User: The target is the acyl-coenzyme A thioesterase THEM4 from Desulfuromonadaceae, and the binder is a 63-residue minibinder.

Target: MTIQHSSLTERIANHDHCIMCGELNQLSLRLKFVPDGGGGVSAPFLGNSLLQGYDGILHGGVISSLLDAAMTHCLFQHKIEAVTGELLVKFVAPVPYGSALMVRGWLVGATPPLYLLRAELLYGGSLMASAEAKFMQRFSNNALY

Starting binder: MRRVEVEIKAWNEDDPEERFEVVYRFEIESEEELIEFLREIFTQVLEELDKYTEVWATIRFFN

Here is the predicted structure of the unmutated complex.
Amino acid sequence: MTIQHSSLTERIANHDHCIMCGELNQLSLRLKFVPDGGGGVSAPFLGNSLLQGYDGILHGGVISSLLDAAMTHCLFQHKIEAVTGELLVKFVAPVPYGSALMVRGWLVGATPPLYLLRAELLYGGSLMASAEAKFMQRFSNNALY
Amino acid sequence: MRRVEVEIKAWNEDDPEERFEVVYRFEIESEEELIEFLREIFTQVLEELDKYTEVWATIRFFN
């Protein structure tokens, strides 16, 4: 007996241009980040069977990617182009299959070219995972010369 | 291409002397590749991580 869930992933994997935000990024996650009133961003997210495949620490890679996306998008709202240098994730509680989740990201400190951000994954207000990250600003043609 | 290091540490608050630690190093050319490597890594260690209440991952990127 064979269960097939591969067709959507194949379409996404064949996409040559993987830019951050958009309705099709993150393997059909369809994250729509909006400002959350405190200078950060948030997006709702439904944990579904496409993201299942792990027991215990479910969705570890997906959870990390959700948290990073929130922080990256937060920088975008501030018109900052940066790359992740270091990402620290704490997995607080297992994420149940089919959970209705909220992911949030916000700026904690800025000492250009270094930016410090934090993110949270929430279920009904309860913390499921958290992250903090160091981002390094990418300089354009305006560096020193 | 970017070099990535993933360190996973796990322990129980009630018995922190029983610990699990692993480090993976790999190269990626896109965020999609990063997501796929992370999925594979967590799949490989899943049974070991289920023994612990504290689970942390540190992901570092190098040029």
């Amino acid at each position: 007996m064979t269960i097939q869930h591969s067709s959507l992933t194949e379409r996404i994997a064949n996409h040559d241009h993987c830019i951050m935000c958009g309705e099709l990024n993150q393997l059909s996650l369809r994250l729509k980040f909006v400002p959350d009133g405190g200078g950060g961003v948030s997006a709702p997210f439904l944990g579904n069977s496409l993201l299942q495949g792990y027991d215990g620490i479910l969705h570890g890679g997906v959870i990390s990617s959700l948290l990073d996306a929130a922080m990256t998008h937060c920088l975008f709202q501030h018109k900052i182009e940066a790359v992740t240098g270091e990402l620290l994730v704490k997995f607080v509680a297992p994420v149940p299959y089919g959970s209705a989740l909220m992911v949030r990201g916000w700026l904690v400190g800025a000492t250009p070219p270094l930016y410090l951000l934090r993110a949270e994954l929430l279920y009904g207000g309860s913390l499921m995972a958290s992250a903090e990250a160091k981002f390094m600003q990418r300089f354009s043609n305006n560096a020193l010369y | 291409m970017r070099r990535v290091e993933v360190e996973i540490k796990a322990w129980n608050e009630d018995d922190p002397e029983e610990r699990f630690e692993v480090v993976y190093r790999f190269e990626i050319e896109s965020e999609e590749e990063l997501i796929e490597f992370l999925r594979e890594i967590f799949t490989q260690v899943l049974e070991e991580l289920d023994k612990y209440t504290e689970v942390w991952a540190t992901i570092r990127f190098f040029n």

What is the site like?

Expert: The binder's third strand pairs with a target strand along G85, L87, V89 and F91, while its helix lies against target Y54, G60 and G61. All structures and outcomes here are model-based predictions, untested by experiment.

User: Rate the binder mutation R39L.

Expert: Most likely beneficial to predicted binding. On the helix, R39 has no steady partner, whereas leucine rests against target H59 and hydrogen-bonds to it through the backbone. The pose shifts, and binder T43 also bonds to H59. A shorter, uncharged side chain may let the helix settle closer. R39L enters the working design.

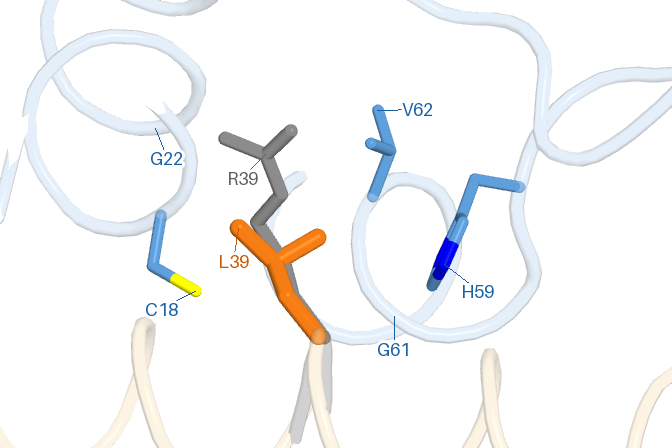
R39L near target H59, G61 and V62, with the old binder overlaid on the new pose, the old side chain gray, the new orange and target residues blue. These views use one predicted model apiece and draw its polar contacts as dashes; the description keeps to bonds found in a majority of the models.

User: True or false: L46Q would boost affinity.

Expert: True, predicted affinity goes up. This helix leucine touches target G53 and Y54. In a shifted pose, glutamine keeps Y54 and hydrogen-bonds to the target's G60 backbone. Leucine's side chain cannot do that, which may explain the gain. L46Q is carried forward.

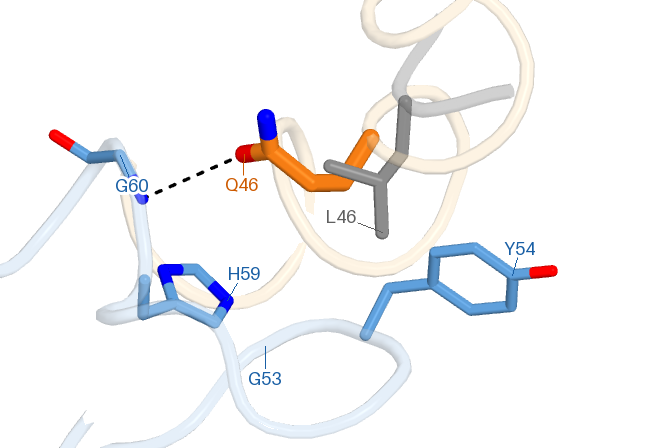
L46Q with target G53, Y54, H59 and G60.

User: Does F61L make the association less stable?

Expert: No, modelled stability is about the same. This third-strand position keeps its backbone bond to target G85 and its contact with T84, so the ring seems dispensable. Packing against G85 goes as the pose shifts, and binder E36 reaches target L8. F61 stays.

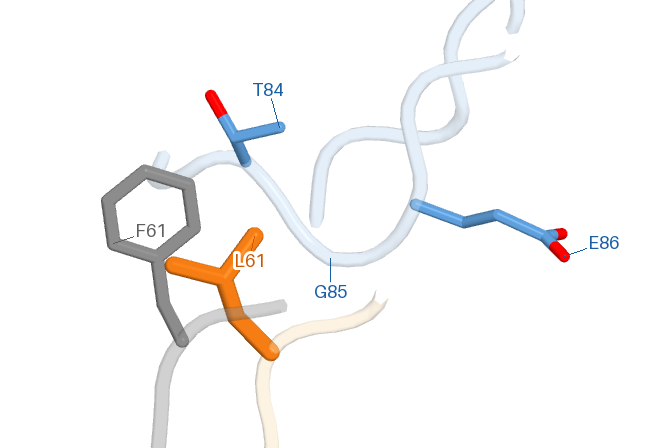
F61L with target T84, G85 and E86.

User: Does the E47W variant gain or lose affinity?

Expert: Neither; predicted affinity is conserved. On the helix, E47 leans on target Y54, while tryptophan finds no lasting partner despite its size. The mutation is set aside.

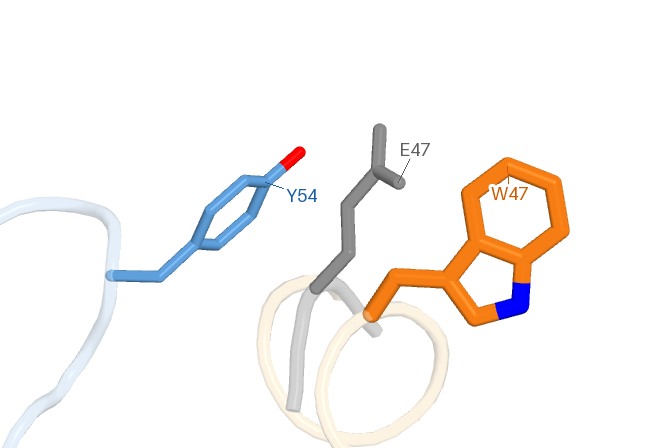
E47W beside target Y54.

User: How does L39P with F42M fare against the working design?

Expert: It fares far worse in the predictions. Proline loses leucine's contacts with target M20 and C21 and the backbone bond to H59. Methionine keeps target F91 but gives up H59, G60 and G61. Proline may also distort the helix, but the two effects cannot be separated. Neither is kept.

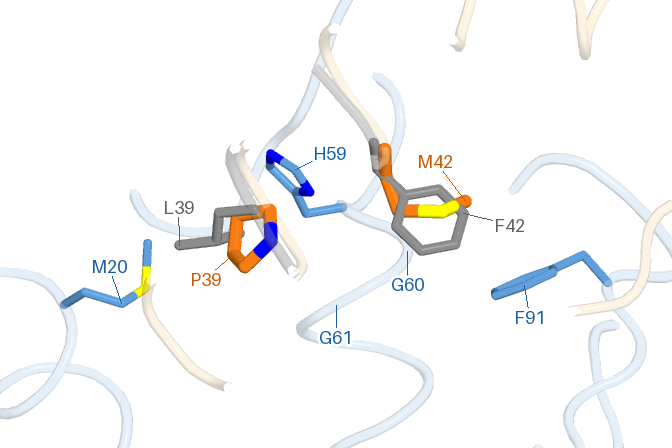
L39P and F42M with target M20, H59, G60, G61 and F91.

User: Rate E33Y together with E47F.

Expert: Most likely neutral for predicted binding. On the helix, tyrosine only grazes target H17, where E33 had no steady contact, and phenylalanine meets target Y54 as E47 did. Binder I35 picks up target S65, without evident benefit. Both mutations are left out.

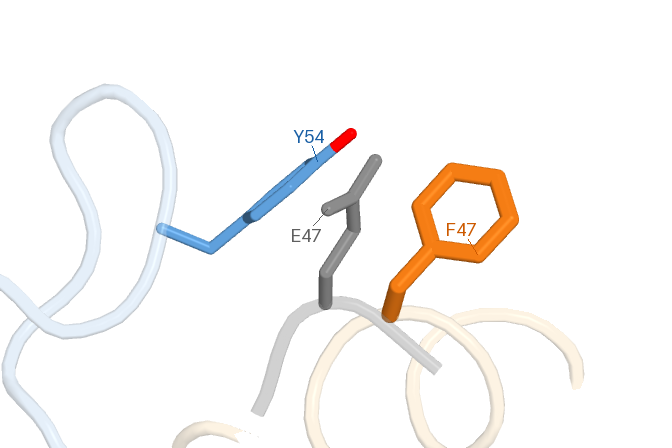
E47F beside target Y54.

User: True or false: V23L would boost affinity.

Expert: False; computed affinity stays level. In the second strand, valine merely brushes target T2 and I3, so little seems lost when leucine makes no steady contact. V23 remains.

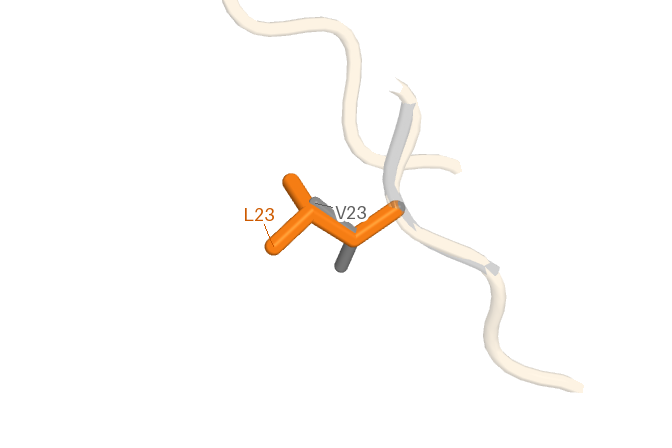
V23L, with no target residue close enough to draw.

User: Does F42I make the association less stable?

Expert: Yes, it is predicted to become far less stable. From the helix, F42 spans target H59, G60, G61 and F91. Isoleucine reaches only G60, and the pose moves. Glycines leave backbone exposed, which a flat ring probably covers better than a short, branched chain. F42 stays.

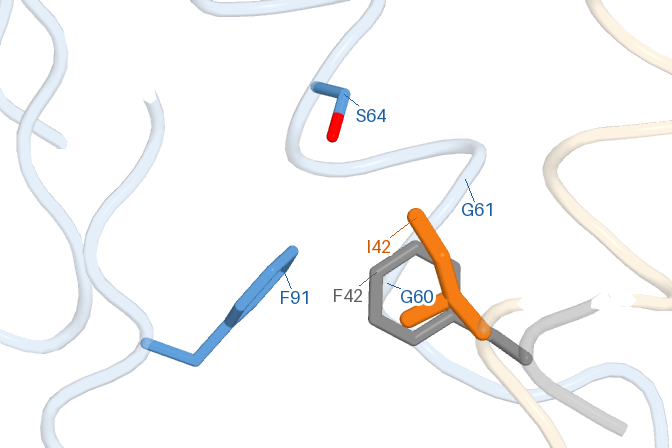
F42I with target G60, G61, S64 and F91.

User: Does the variant with E40Y and A57V gain or lose affinity?

Expert: It loses a great deal of predicted affinity. Helix residue E40 touches target L8, R11 and I12 and forms a salt bridge with R11; tyrosine holds none of these. In the third strand, valine retains the backbone bond to target V89 and adds contact with F91. The pose shifts, and this variant alone cannot apportion the loss. Both are dropped.

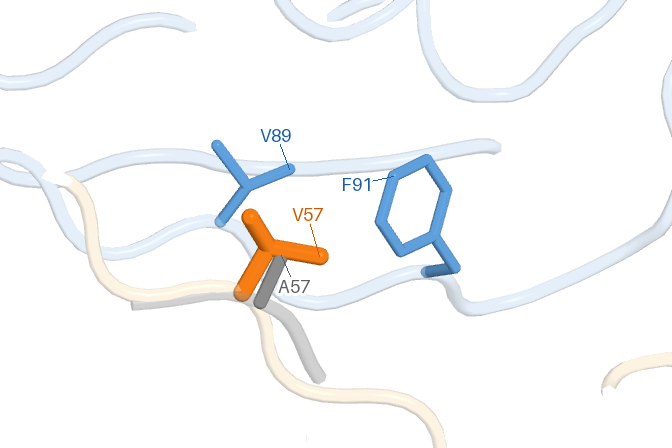
A57V with target V89 and F91.

User: Briefly, how does R25V fare?

Expert: About equally, by prediction. This second-strand position loses its backbone hydrogen bond to target H5, which suggests that bond contributes little. The working design keeps R25.

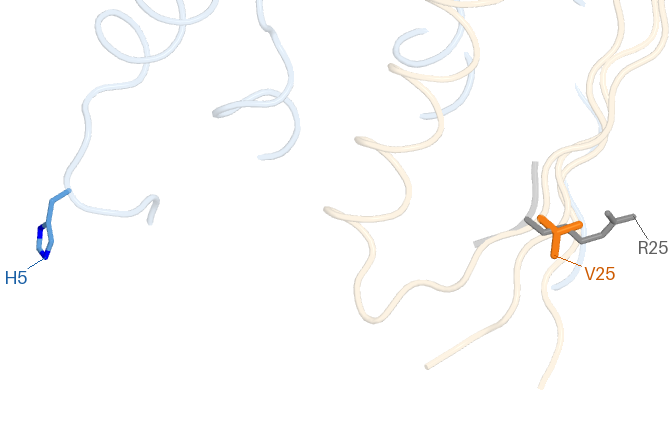
R25V beside target H5.

User: Rate E21K combined with I41L.

Expert: Most likely harmful to predicted binding. Second-strand E21 pairs with the backbone of target M1, and helix residue I41 touches target L8. Neither replacement keeps a steady contact. The hold on the target's N-terminal segment may loosen through either mutation, and neither is adopted.

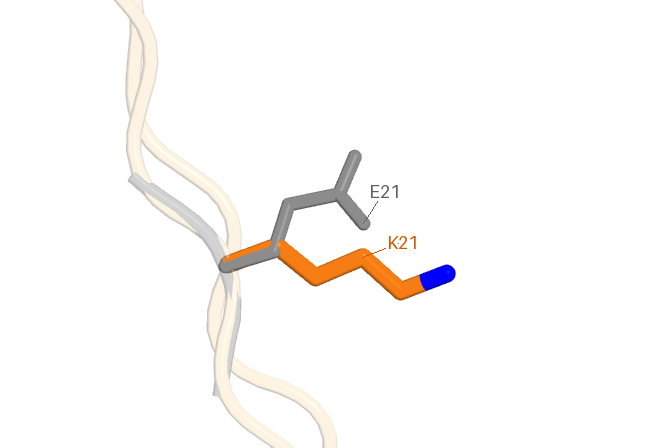
E21K, with no target residue near enough to show.

User: True or false: E40D would boost affinity.

Expert: False; expected affinity stays level. The shorter aspartate keeps the charge but, in a shifted pose, loses target L8, I12 and the R11 salt bridge. The contacts do not explain why this costs so little. E40 remains.

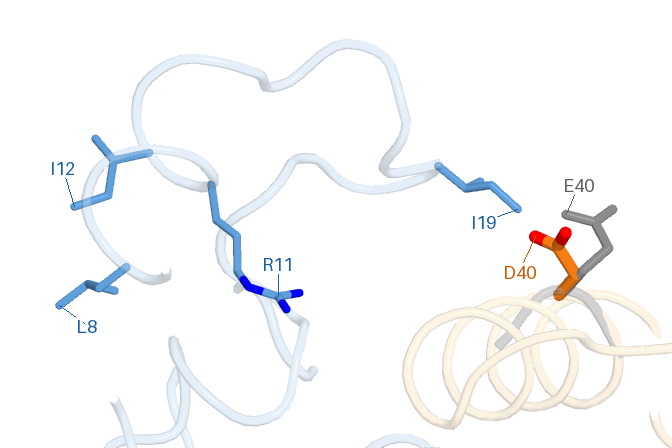
E40D with target L8, R11 and I12.

User: Does E40T make the association less stable?

Expert: No, predicted stability is about the same. Threonine gives up those same contacts and the charge too, so the salt bridge looks optional. Its loss alone therefore seems unlikely to explain the result for E40Y with A57V. The working design is unchanged.

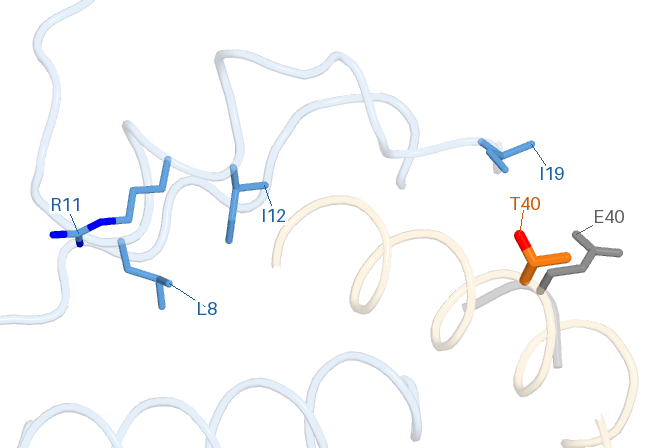
E40T with target L8, R11 and I12.

User: Does F37M gain or lose affinity?

Expert: Neither; modelled affinity is conserved. On the helix, F37 lies against target L8, T9 and I12, while methionine lets go as the pose shifts. This ring apparently matters much less than that of F42. The mutation is not kept.

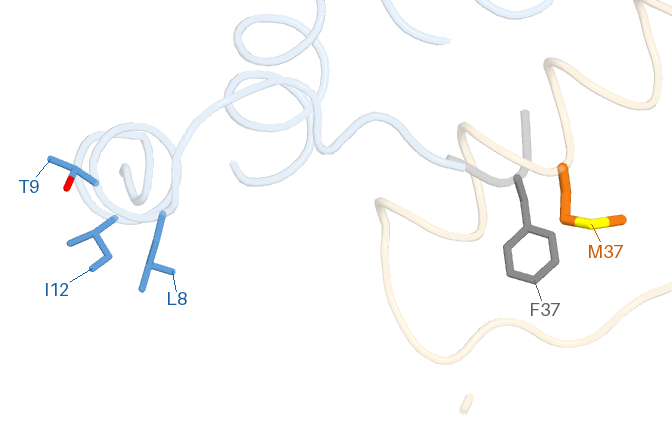
F37M with target L8, T9 and I12.

User: How does D50R with W56E fare?

Expert: It fares better in the predictions. Helix residue D50 only skims target Y54, whereas arginine lies against it and forms a salt bridge with target D55. In the third strand, glutamate gives up tryptophan's contact with target L88 but stays against K90. Binder R2 and F26 also gain target V83 and L8, respectively. Both new charges plausibly suit their neighbours, though neither can be credited alone. Both join the working design.

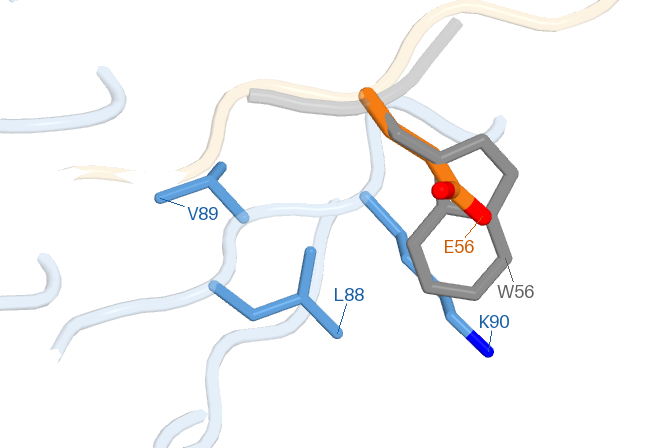
W56E with target L88, V89 and K90.

User: Rate Q46E together with A57V.

Expert: Most likely very harmful to predicted binding. Q46, which now rests on target G53, becomes a glutamate that touches Y54 and bonds to its backbone. Valine again adds target F91. The pose shifts, and binder Y24, F26 and F37 all lose target L8, which may contribute to the drop. Neither mutation is retained.

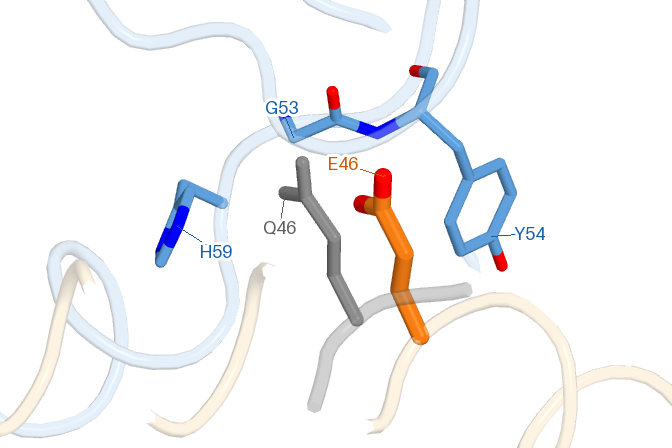
Q46E with target G53, Y54 and H59.

User: True or false: R25E would boost affinity.

Expert: False; predicted affinity stays level. Arginine's packing and backbone bond with target H5 give way to glancing contacts with Q4 and H5. As with R25V, the position appears tolerant. R25 stays.

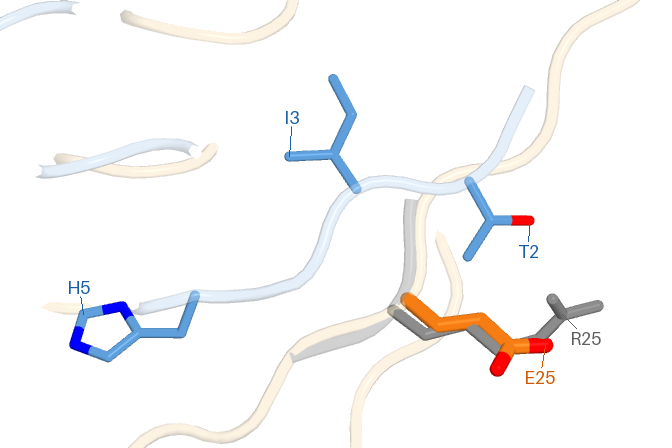
R25E with target T2, I3 and H5.

User: Does A57V alone make the association less stable?

Expert: Yes, computed stability falls. The backbone bond to target V89 persists and valine adds contact with F91, but its extra bulk probably crowds the paired strands. This suggests it contributed to the larger losses in both double variants containing it. A57 stays.

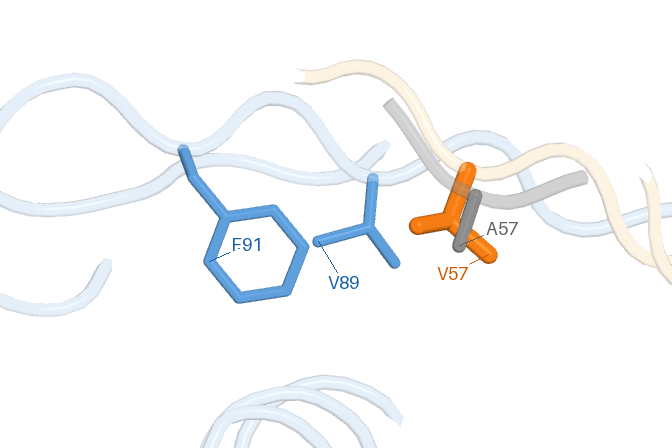
A57V with target V89 and F91.

User: Which design is best overall?

Expert: The one carrying R39L, L46Q, D50R and W56E. It is predicted to bind far better than the start, with a confidently modelled interface.

Final binder: MRRVEVEIKAWNEDDPEERFEVVYRFEIESEEELIEFLLEIFTQVQEELRKYTEVEATIRFFN

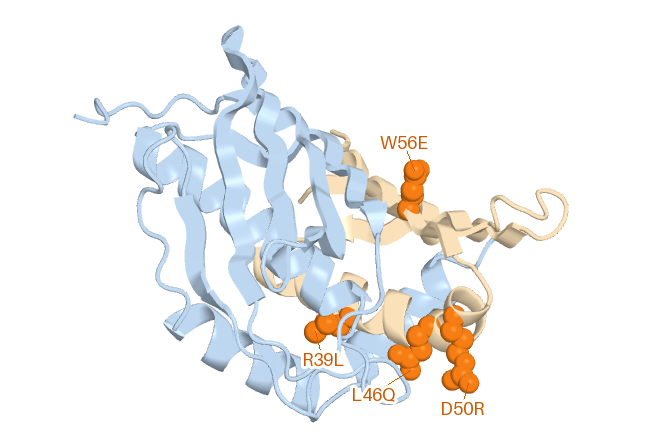
The whole final complex, with the target pale blue, the binder pale orange and side chains that differ from the start as orange spheres.

User: What does this target want from a binder?

Expert: The predictions favor a strand whose positions 55, 57, 59 and 61 pair with the backbone of target F91, V89, L87 and G85, with a small alanine at 57. On the helix, they favor leucine at 39 against target M20, C21 and H59, an aromatic ring at 42 over target G60, G61 and F91, and neutral, polar glutamine at 46. Arginine at 50 near target D55 and glutamate at 56 near target K90 are favored as a pair.

They disfavor isoleucine at 42 and valine at 57, as well as L39P with F42M and E21K with I41L. Binder positions 23, 25, 37, 40 and 47 tolerate the single mutations tried even when contacts vanish, so a visible contact is not necessarily one the interface depends on.